Interviewer: What surface does the binder cover on this target, a MarR family transcriptional regulator from Pantoea?

The target sequence is MCDLSEPAATLRMLVGKLGRRLRESAPPDDLSWSQVAVLGYLVRDGAMTVTELAAAESVRSQSMGATVATLLDAGMVTGEPDPHDGRKTRYRPTEACLAVIASSRARRDDWLIGAFETQLNAVERQQLIDAIPLLQRLTEHKS

The starting binder is DNDDDLDKLIKLLIILMIQLQEAIDEDDTELFLKLWKIFRKIYRKFKKKNNDKNSETGKLFEKPGKEFKRYQFFLIA

This is the structural model for those sequences.
């Protein structure tokens, strides 16, 4: 009978370590916690006004206005008049912001490809590639 | 009494850090985002009350906060 306890524990630890290494391709250090949160809302939920962002973050509109202003100054968001109330502005990520996000994804992919190339020989690479579908099946296990 | 409030905020932030790491470890994105929002709210209150008092205490949450910011950006990307 195969005892899976030790392999399972080792795999759990290794998945955690790999996840941490992939996450090390962090955003530019010059973005504050509030700025990243705003970008998160805009990417997930679409264009939003300062009032909507303030509600989402549970802060006062004036505080959110200041954060949005810093993102405007940094070229990360852009605004258009709200079609229902021309006094309001709806904000969305700029092309520059989307490029920063895409670059971050590319750096994560480059790191992993580099690890394949530097840490594994051709046989080992193929063994790991063959294991990817197996790992996918593990993720489909229902508790 | 202000010291009691500050101590309460520090304790809450520590608990939230533990819960945030658990959410990351379990890949529970919705829980992470919910807890991270609460953490940022409590942290803002903490910074207000700790202003000018103790720079070492103020630094306690900077590194963990940077890690959680990095994780939020990872979720965006």
């Amino acid at each position: 009978m195969c005892d899976l306890s030790e392999p399972a524990a080792t795999l759990r630890m290794l998945v955690g370590k790999l996840g941490r290494r992939l996450r090390e391709s962090a955003p530019p250090d010059d973005l504050s916690w509030s700025q990243v949160a705003v970008l998160g809302y805009l990417v997930r939920d679409g264009a939003m006004t300062v009032t909507e962002l303030a509600a989402a973050e549970s802060v006062r509109s004036q505080s959110m206005g200041a954060t949005v202003a810093t993102l405007l100054d940094a070229g990360m968001v852009t605004g258009e008049p709200d079609p229902h109330d021309g006094r309001k502005t709806r904000y969305r990520p700029t092309e520059a912001c989307l490029a920063v996000i895409a670059s971050s994804r590319a750096r994560r992919d480059d790191w992993l490809i580099g690890a394949f190339e530097t840490q594994l020989n051709a046989v080992e690479r193929q063994q790991l590639i063959d294991a990817i579908p197996l790992l996918q099946r593990l993720t489909e296990h229902k508790s | 009494d202000n010291d009691d409030d500050l101590d309460k905020l520090i304790k809450l932030l520590i608990i939230l850090m533990i819960q945030l790491q658990e959410a990351i470890d379990e890949d529970d994105t919705e829980l992470f985002l919910k807890l991270w929002k609460i953490f940022r709210k409590i942290y803002r209150k903490f910074k207000k009350k700790n202003n000018d008092k103790n720079s070492e205490t103020g630094k306690l949450f900077e590194k963990p906060g940077k890690e959680f910011k990095r994780y939020q950006f990872f979720l965006i990307a």

Designer: Its second helix lies against the target's Trp33, Arg44 and Glu57. Its third helix and tail run from the target's Arg23 and the following loop, across Val36, to Ile101, Ser104 and Arg108. Every structure and verdict on binding here is computed, with no experiment behind it.

Interviewer: What happens with leucine 33 to phenylalanine, phenylalanine 73 to glutamate and alanine 77 to arginine?

Designer: That candidate is predicted to bind far worse, with no reliable pose. The binder's Phe73 rests among the target's Pro27, Val36, Ile101 and Ser104, where a charge plausibly fits badly, though the other swaps may contribute.

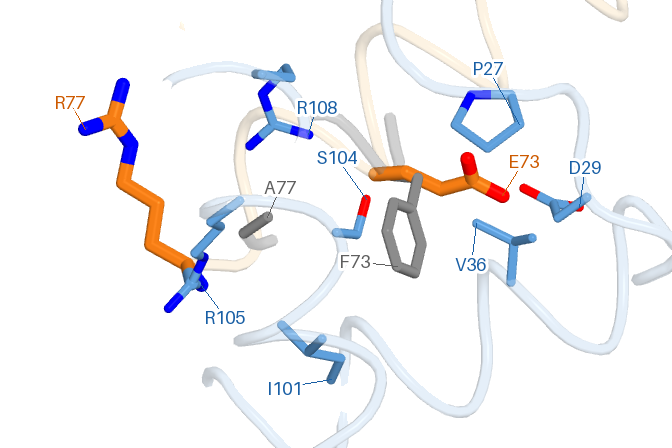
Phenylalanine 73 to glutamate and alanine 77 to arginine near the target's Val36, Ile101 and Arg105, with old side chains gray, new ones orange and target residues blue. Dashes in these pictures mark polar contacts in a single prediction; the text counts only contacts that most of the models share.

Interviewer: And arginine 70 to tryptophan with isoleucine 76 to arginine?

Designer: The pair is expected to hurt badly, and the placement becomes uncertain. The binder's Arg70 touches target Ala26, while its Ile76 sits against target Gly40, Val43 and Ile101. That greasy patch may reject arginine, but neither swap is isolated.

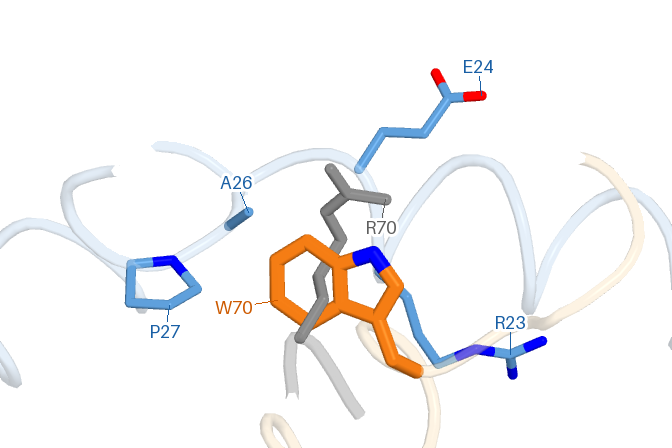
Arginine 70 to tryptophan, laid onto the earlier pose, near the target's Arg23 and Ala26.

Interviewer: How about lysine 37 to arginine, phenylalanine 61 to leucine and phenylalanine 73 to valine?

Designer: The modelled interaction gets weaker. The binder's Arg37 keeps a hydrogen bond to target Ser58 but loses Ala56 and Glu57, and Leu61 gives up a marginal contact. Its small Val73 reaches only target Val36, probably leaving space unfilled.

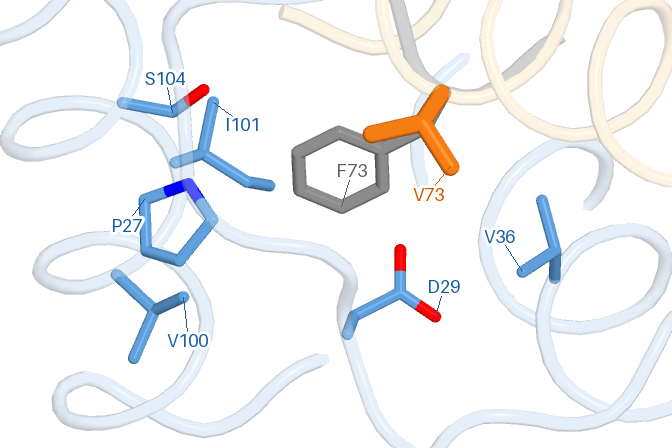
Phenylalanine 73 to valine among the target's Pro27, Val36 and Ile101.

Interviewer: What of isoleucine 24 to arginine, arginine 40 to glutamine and phenylalanine 73 to leucine?

Designer: They are predicted to diminish binding sharply, leaving no dependable pose. Neutral glutamine cannot keep the binder's salt bridge to target Glu57, leucine removes a ring, and the new arginine sits near target Arg23. Any could be responsible.

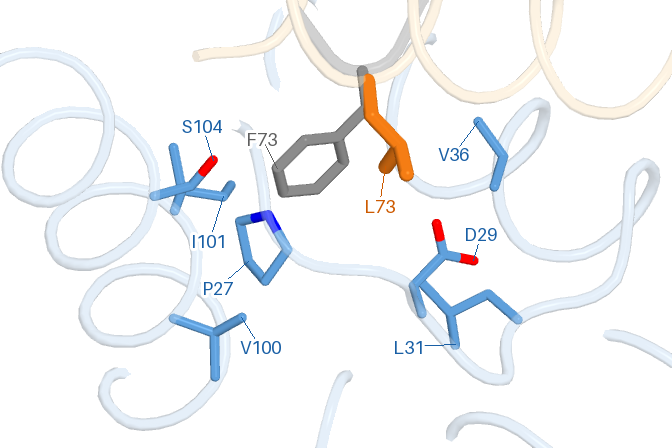
Phenylalanine 73 to leucine near the target's Leu31, Val36 and Ile101.

Interviewer: Suppose we take arginine 40 to tyrosine, arginine 70 to alanine and phenylalanine 74 to tryptophan?

Designer: This candidate is predicted to bind worse. The binder's Tyr40 lies against target Trp33 and Ser34, Trp74 adds target Leu22, and Ala70 makes only glancing contact. Salt bridges to the target's Glu57, Arg44 and Asp29 disappear, which may outweigh the added packing.

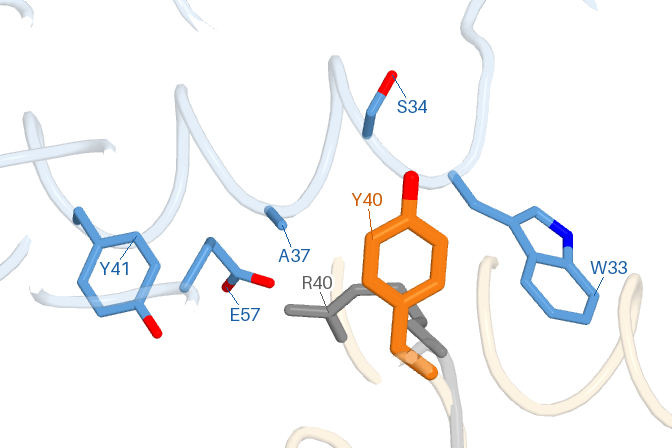
Arginine 40 to tyrosine beside the target's Trp33, Ser34 and Glu57.

Interviewer: And glutamate 30 to phenylalanine with glycine 65 to tyrosine?

Designer: They are expected to hurt greatly, and no convincing complex emerges. Phenylalanine cannot keep the binder's salt bridge to target Arg44, and tyrosine may crowd target Trp33, which the glycine just grazes.

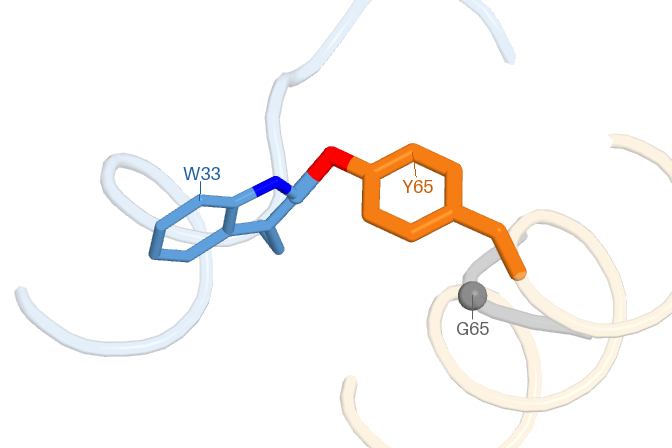
Glycine 65 to tyrosine beside the target's Trp33.

Interviewer: What about lysine 37 to glutamine with alanine 77 to valine?

Designer: Predicted binding is worse. The binder's Gln37 still hydrogen bonds to the backbone of target Ala56 but lets go of Glu57 and Ser58, and the salt bridge to target Asp29 goes too. Its Val77 gains target Ile101, apparently too little to compensate.

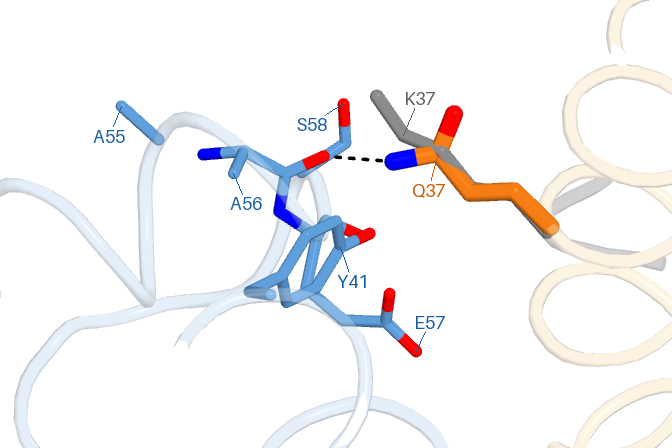
Lysine 37 to glutamine near the target's Ala56, Glu57 and Ser58.

Interviewer: How does tyrosine 71 to leucine fare alone?

Designer: It is predicted to bind much worse, without a trustworthy pose. The binder's Tyr71 lies against target Arg23. An aromatic face suits arginine's flat, charged end, and leucine presumably cannot stand in for it.

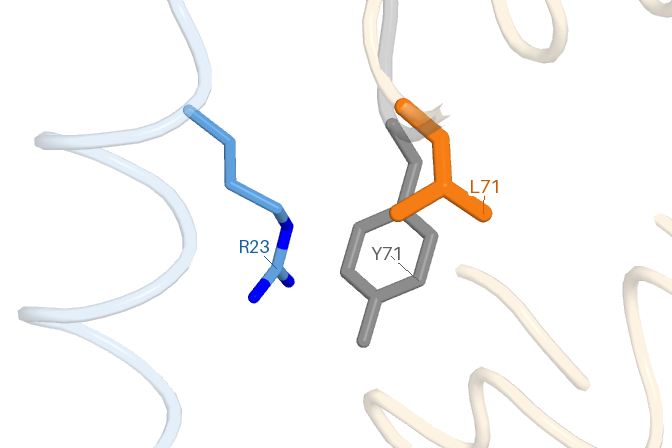
Tyrosine 71 to leucine beside the target's Arg23.

Interviewer: And lysine 66 to asparagine with phenylalanine 74 to tyrosine?

Designer: The modelled interaction gets stronger, so this replaces the starting binder as the working design. The binder's Asn66 trades a salt bridge with target Asp29 for a hydrogen bond to target Trp33. Its Tyr74 keeps a ring against the target's Arg23 and Arg108. Either swap could supply the gain.

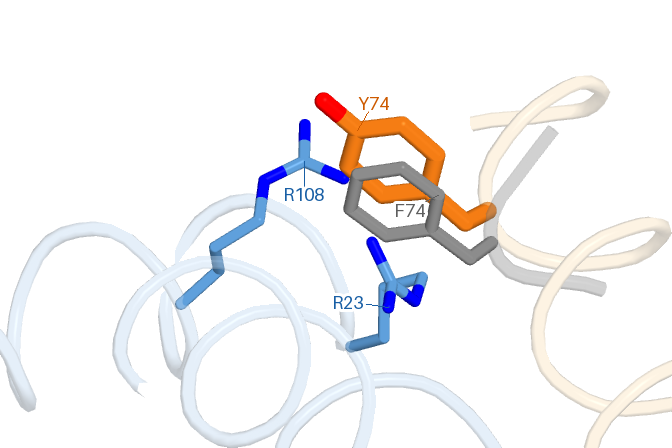
Phenylalanine 74 to tyrosine by the target's Arg23 and Arg108.

Interviewer: What does tyrosine 43 to phenylalanine do?

Designer: Predicted binding is about the same, so tyrosine stays. Both rings rest on target Trp33, suggesting the hydroxyl adds little.

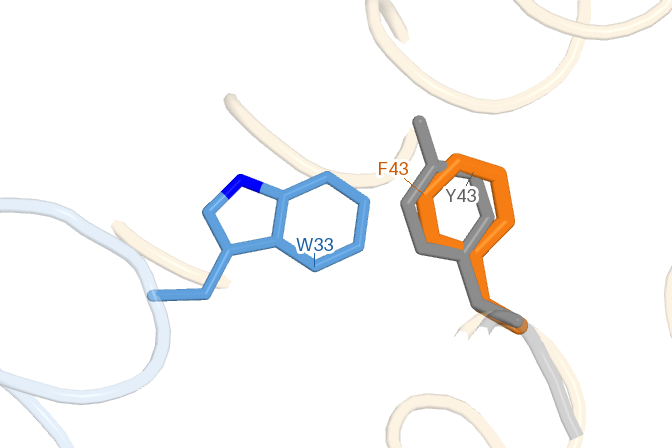
Tyrosine 43 to phenylalanine beside the target's Trp33.

Interviewer: And phenylalanine 73 to tryptophan?

Designer: It is predicted to boost binding and joins the working design. The phenylalanine touches the target's Pro27, Val36 and Ile101. Tryptophan keeps those, adds Ala26, Val100 and Ser104, and hydrogen bonds to that serine. Its larger ring system, with a hydrogen bond donor, seems to fill this mostly nonpolar pocket better.

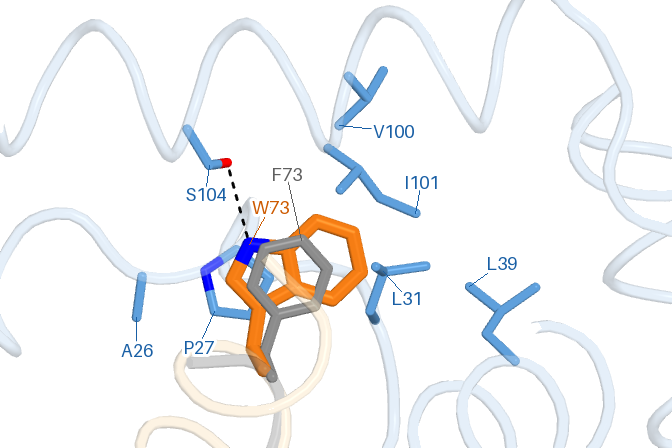
Phenylalanine 73 to tryptophan near the target's Pro27, Val100, Ile101 and Ser104.

Interviewer: What about arginine 70 to threonine, glutamine 72 to glutamate and alanine 77 to serine?

Designer: Together they are expected to help, and all enter the working design. Where the binder's Arg70 now only brushes target Pro27, threonine settles against Arg23, Pro27 and Pro28. The binder's Glu72 keeps target Val36 and adds a salt bridge to target Arg44. Its Ser77 retains the backbone hydrogen bond to target Arg105, touches Ile101 and hydrogen bonds to Arg108. The credit cannot be divided from this candidate.

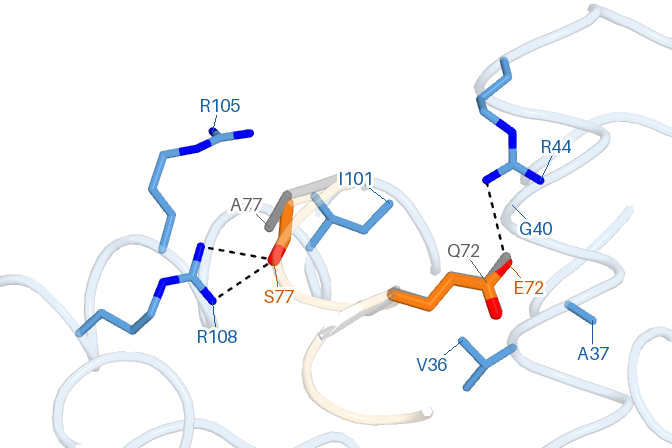
Alanine 77 to serine and glutamine 72 to glutamate near the target's Arg108, Ile101 and Arg44.

Interviewer: And arginine 40 to lysine with arginine 44 to valine?

Designer: The modelled interaction is essentially unchanged, and neither is kept. The binder's Lys40 preserves the contact with target Trp33 and the salt bridge to Glu57. Valine loses its own bridge to Glu57, and the binder's Glu72 loses target Arg44, so those pairings look dispensable here.

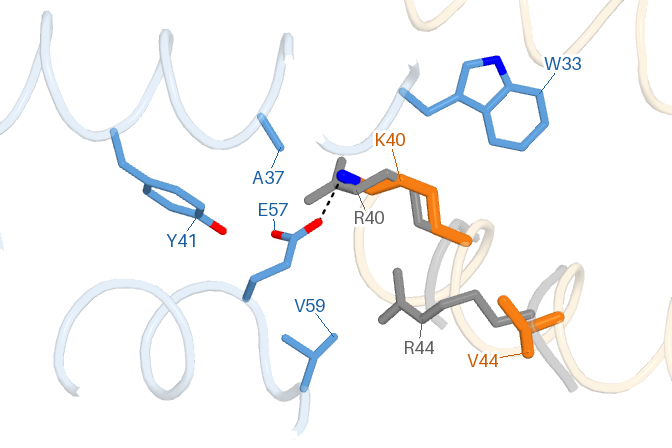
Arginine 40 to lysine and arginine 44 to valine near the target's Trp33 and Glu57.

Interviewer: How about tryptophan 36 to phenylalanine?

Designer: It is expected to make little difference, so tryptophan remains. The smaller ring hardly reaches target Trp33, but neighboring binder rings may cover that residue well enough.

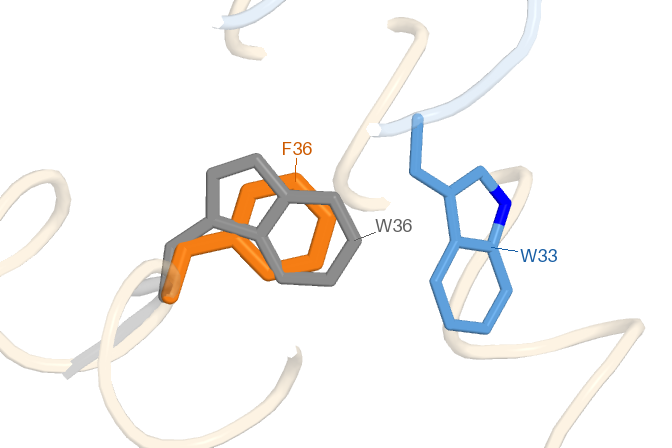
Tryptophan 36 to phenylalanine beside the target's Trp33.

Interviewer: And serine 77 to glycine?

Designer: Predicted binding holds steady, and serine stays. Glycine loses the target's Ile101 and Arg108 but keeps the backbone hydrogen bond to Arg105, while the binder's Ile76 picks up Ile101. The serine side chain therefore seems optional.

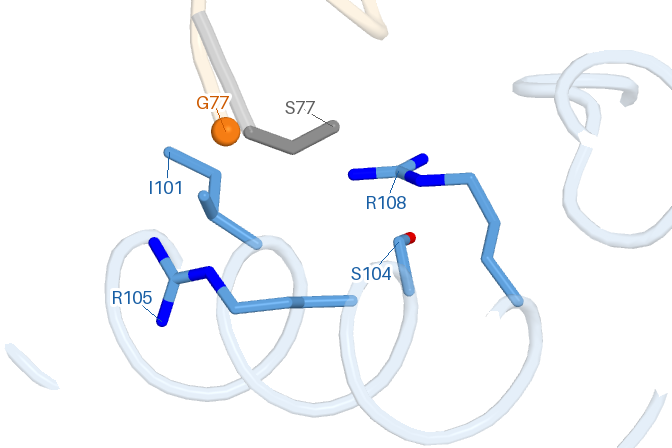
Serine 77 to glycine near the target's Ile101, Arg105 and Arg108.

Interviewer: What happens with tryptophan 73 to isoleucine?

Designer: The modelled interaction gets far weaker. Isoleucine retains only the target's Pro28 and Val36, losing Leu31, Val100, Ile101 and Ser104, hydrogen bond included. The binder's Lys69 and Thr70 also slip off Pro28. Being hydrophobic is apparently not enough without the ring's reach.

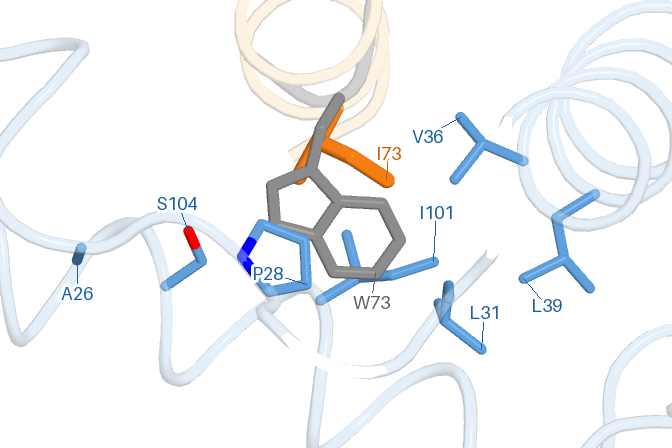
Tryptophan 73 to isoleucine among the target's Pro28, Val36, Ile101 and Ser104.

Interviewer: And tyrosine 43 to glutamate with serine 77 to isoleucine?

Designer: That candidate is predicted to bind far worse, with no credible pose. Glutamate puts a charge where a ring lay on target Trp33, and isoleucine cannot form serine's hydrogen bond to target Arg108. Since glycine is tolerated at binder position 77, the lost ring or added bulk is the likelier cause.

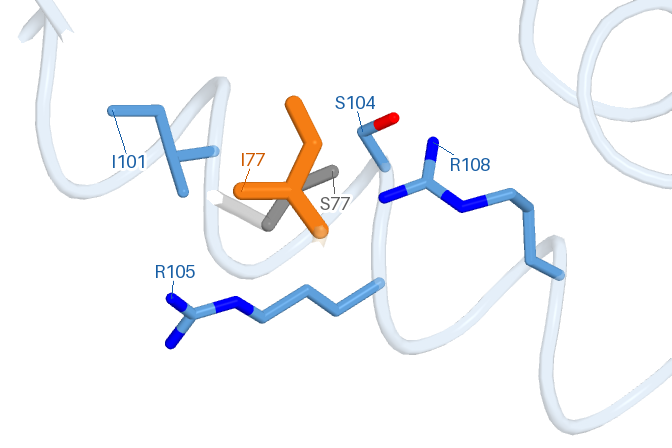
Serine 77 to isoleucine near the target's Ile101, Arg105 and Arg108.

Interviewer: What about glycine 65 to methionine with glutamate 72 to tryptophan?

Designer: They are predicted to diminish binding heavily. The binder's Met65 meets target Trp33, and its Trp72 gains target Ala37, Gly40 and a hydrogen bond to the Val36 backbone, but gives up the salt bridge to target Arg44. Meanwhile, the binder's Lys37 loses target Glu57 and Ser58, and its Phe39 leaves Trp33. The extra bulk may be displacing the second helix.

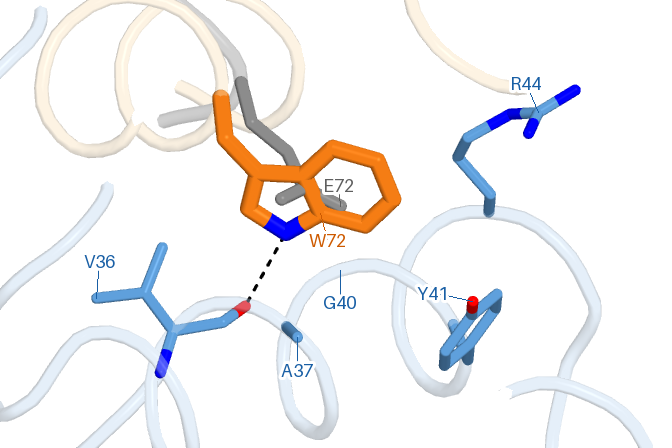
Glutamate 72 to tryptophan near the target's Val36, Gly40 and Arg44.

Interviewer: Which design comes out best?

Designer: The working design with Asn66, Thr70, Glu72, Trp73, Tyr74 and Ser77. It is predicted to bind far better than the start, with a confidently modelled interface.

Its sequence is DNDDDLDKLIKLLIILMIQLQEAIDEDDTELFLKLWKIFRKIYRKFKKKNNDKNSETGKLFEKPGNEFKTYEWYLIS

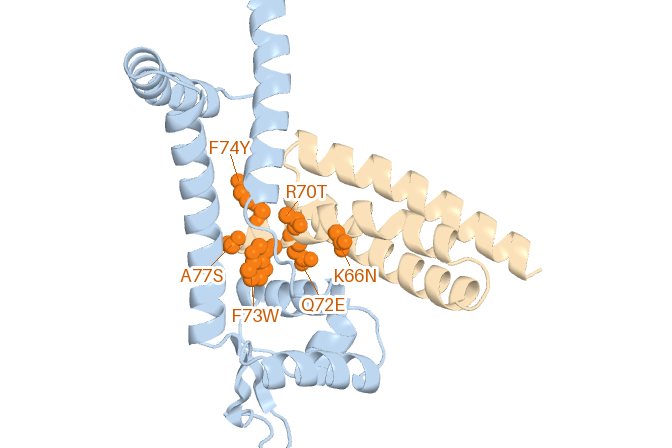
The final complex, with the target pale blue, the binder pale orange and side chains that differ from the start as orange spheres.

Interviewer: So what does this target want from a binder?

Designer: The predictions most clearly favor tryptophan at binder position 73, filling the pocket by the target's Val36, Ile101 and Ser104, and an aromatic ring at 71 against target Arg23. With less direct evidence, they favor rings at 74, by target Arg23 and Arg108, and at 43, on target Trp33, along with a hydrophobic residue at 76. Lysine at 37 and a positive charge at 40 suit the region around target Glu57, while Asn66, Thr70 and Glu72 belong to favorable combinations.

They argue against smaller aliphatic side chains at 71 or 73. More tentatively, because those swaps come in groups, they argue against charges at 43, 73 or 76 and against bulk at 65, 72 or 77.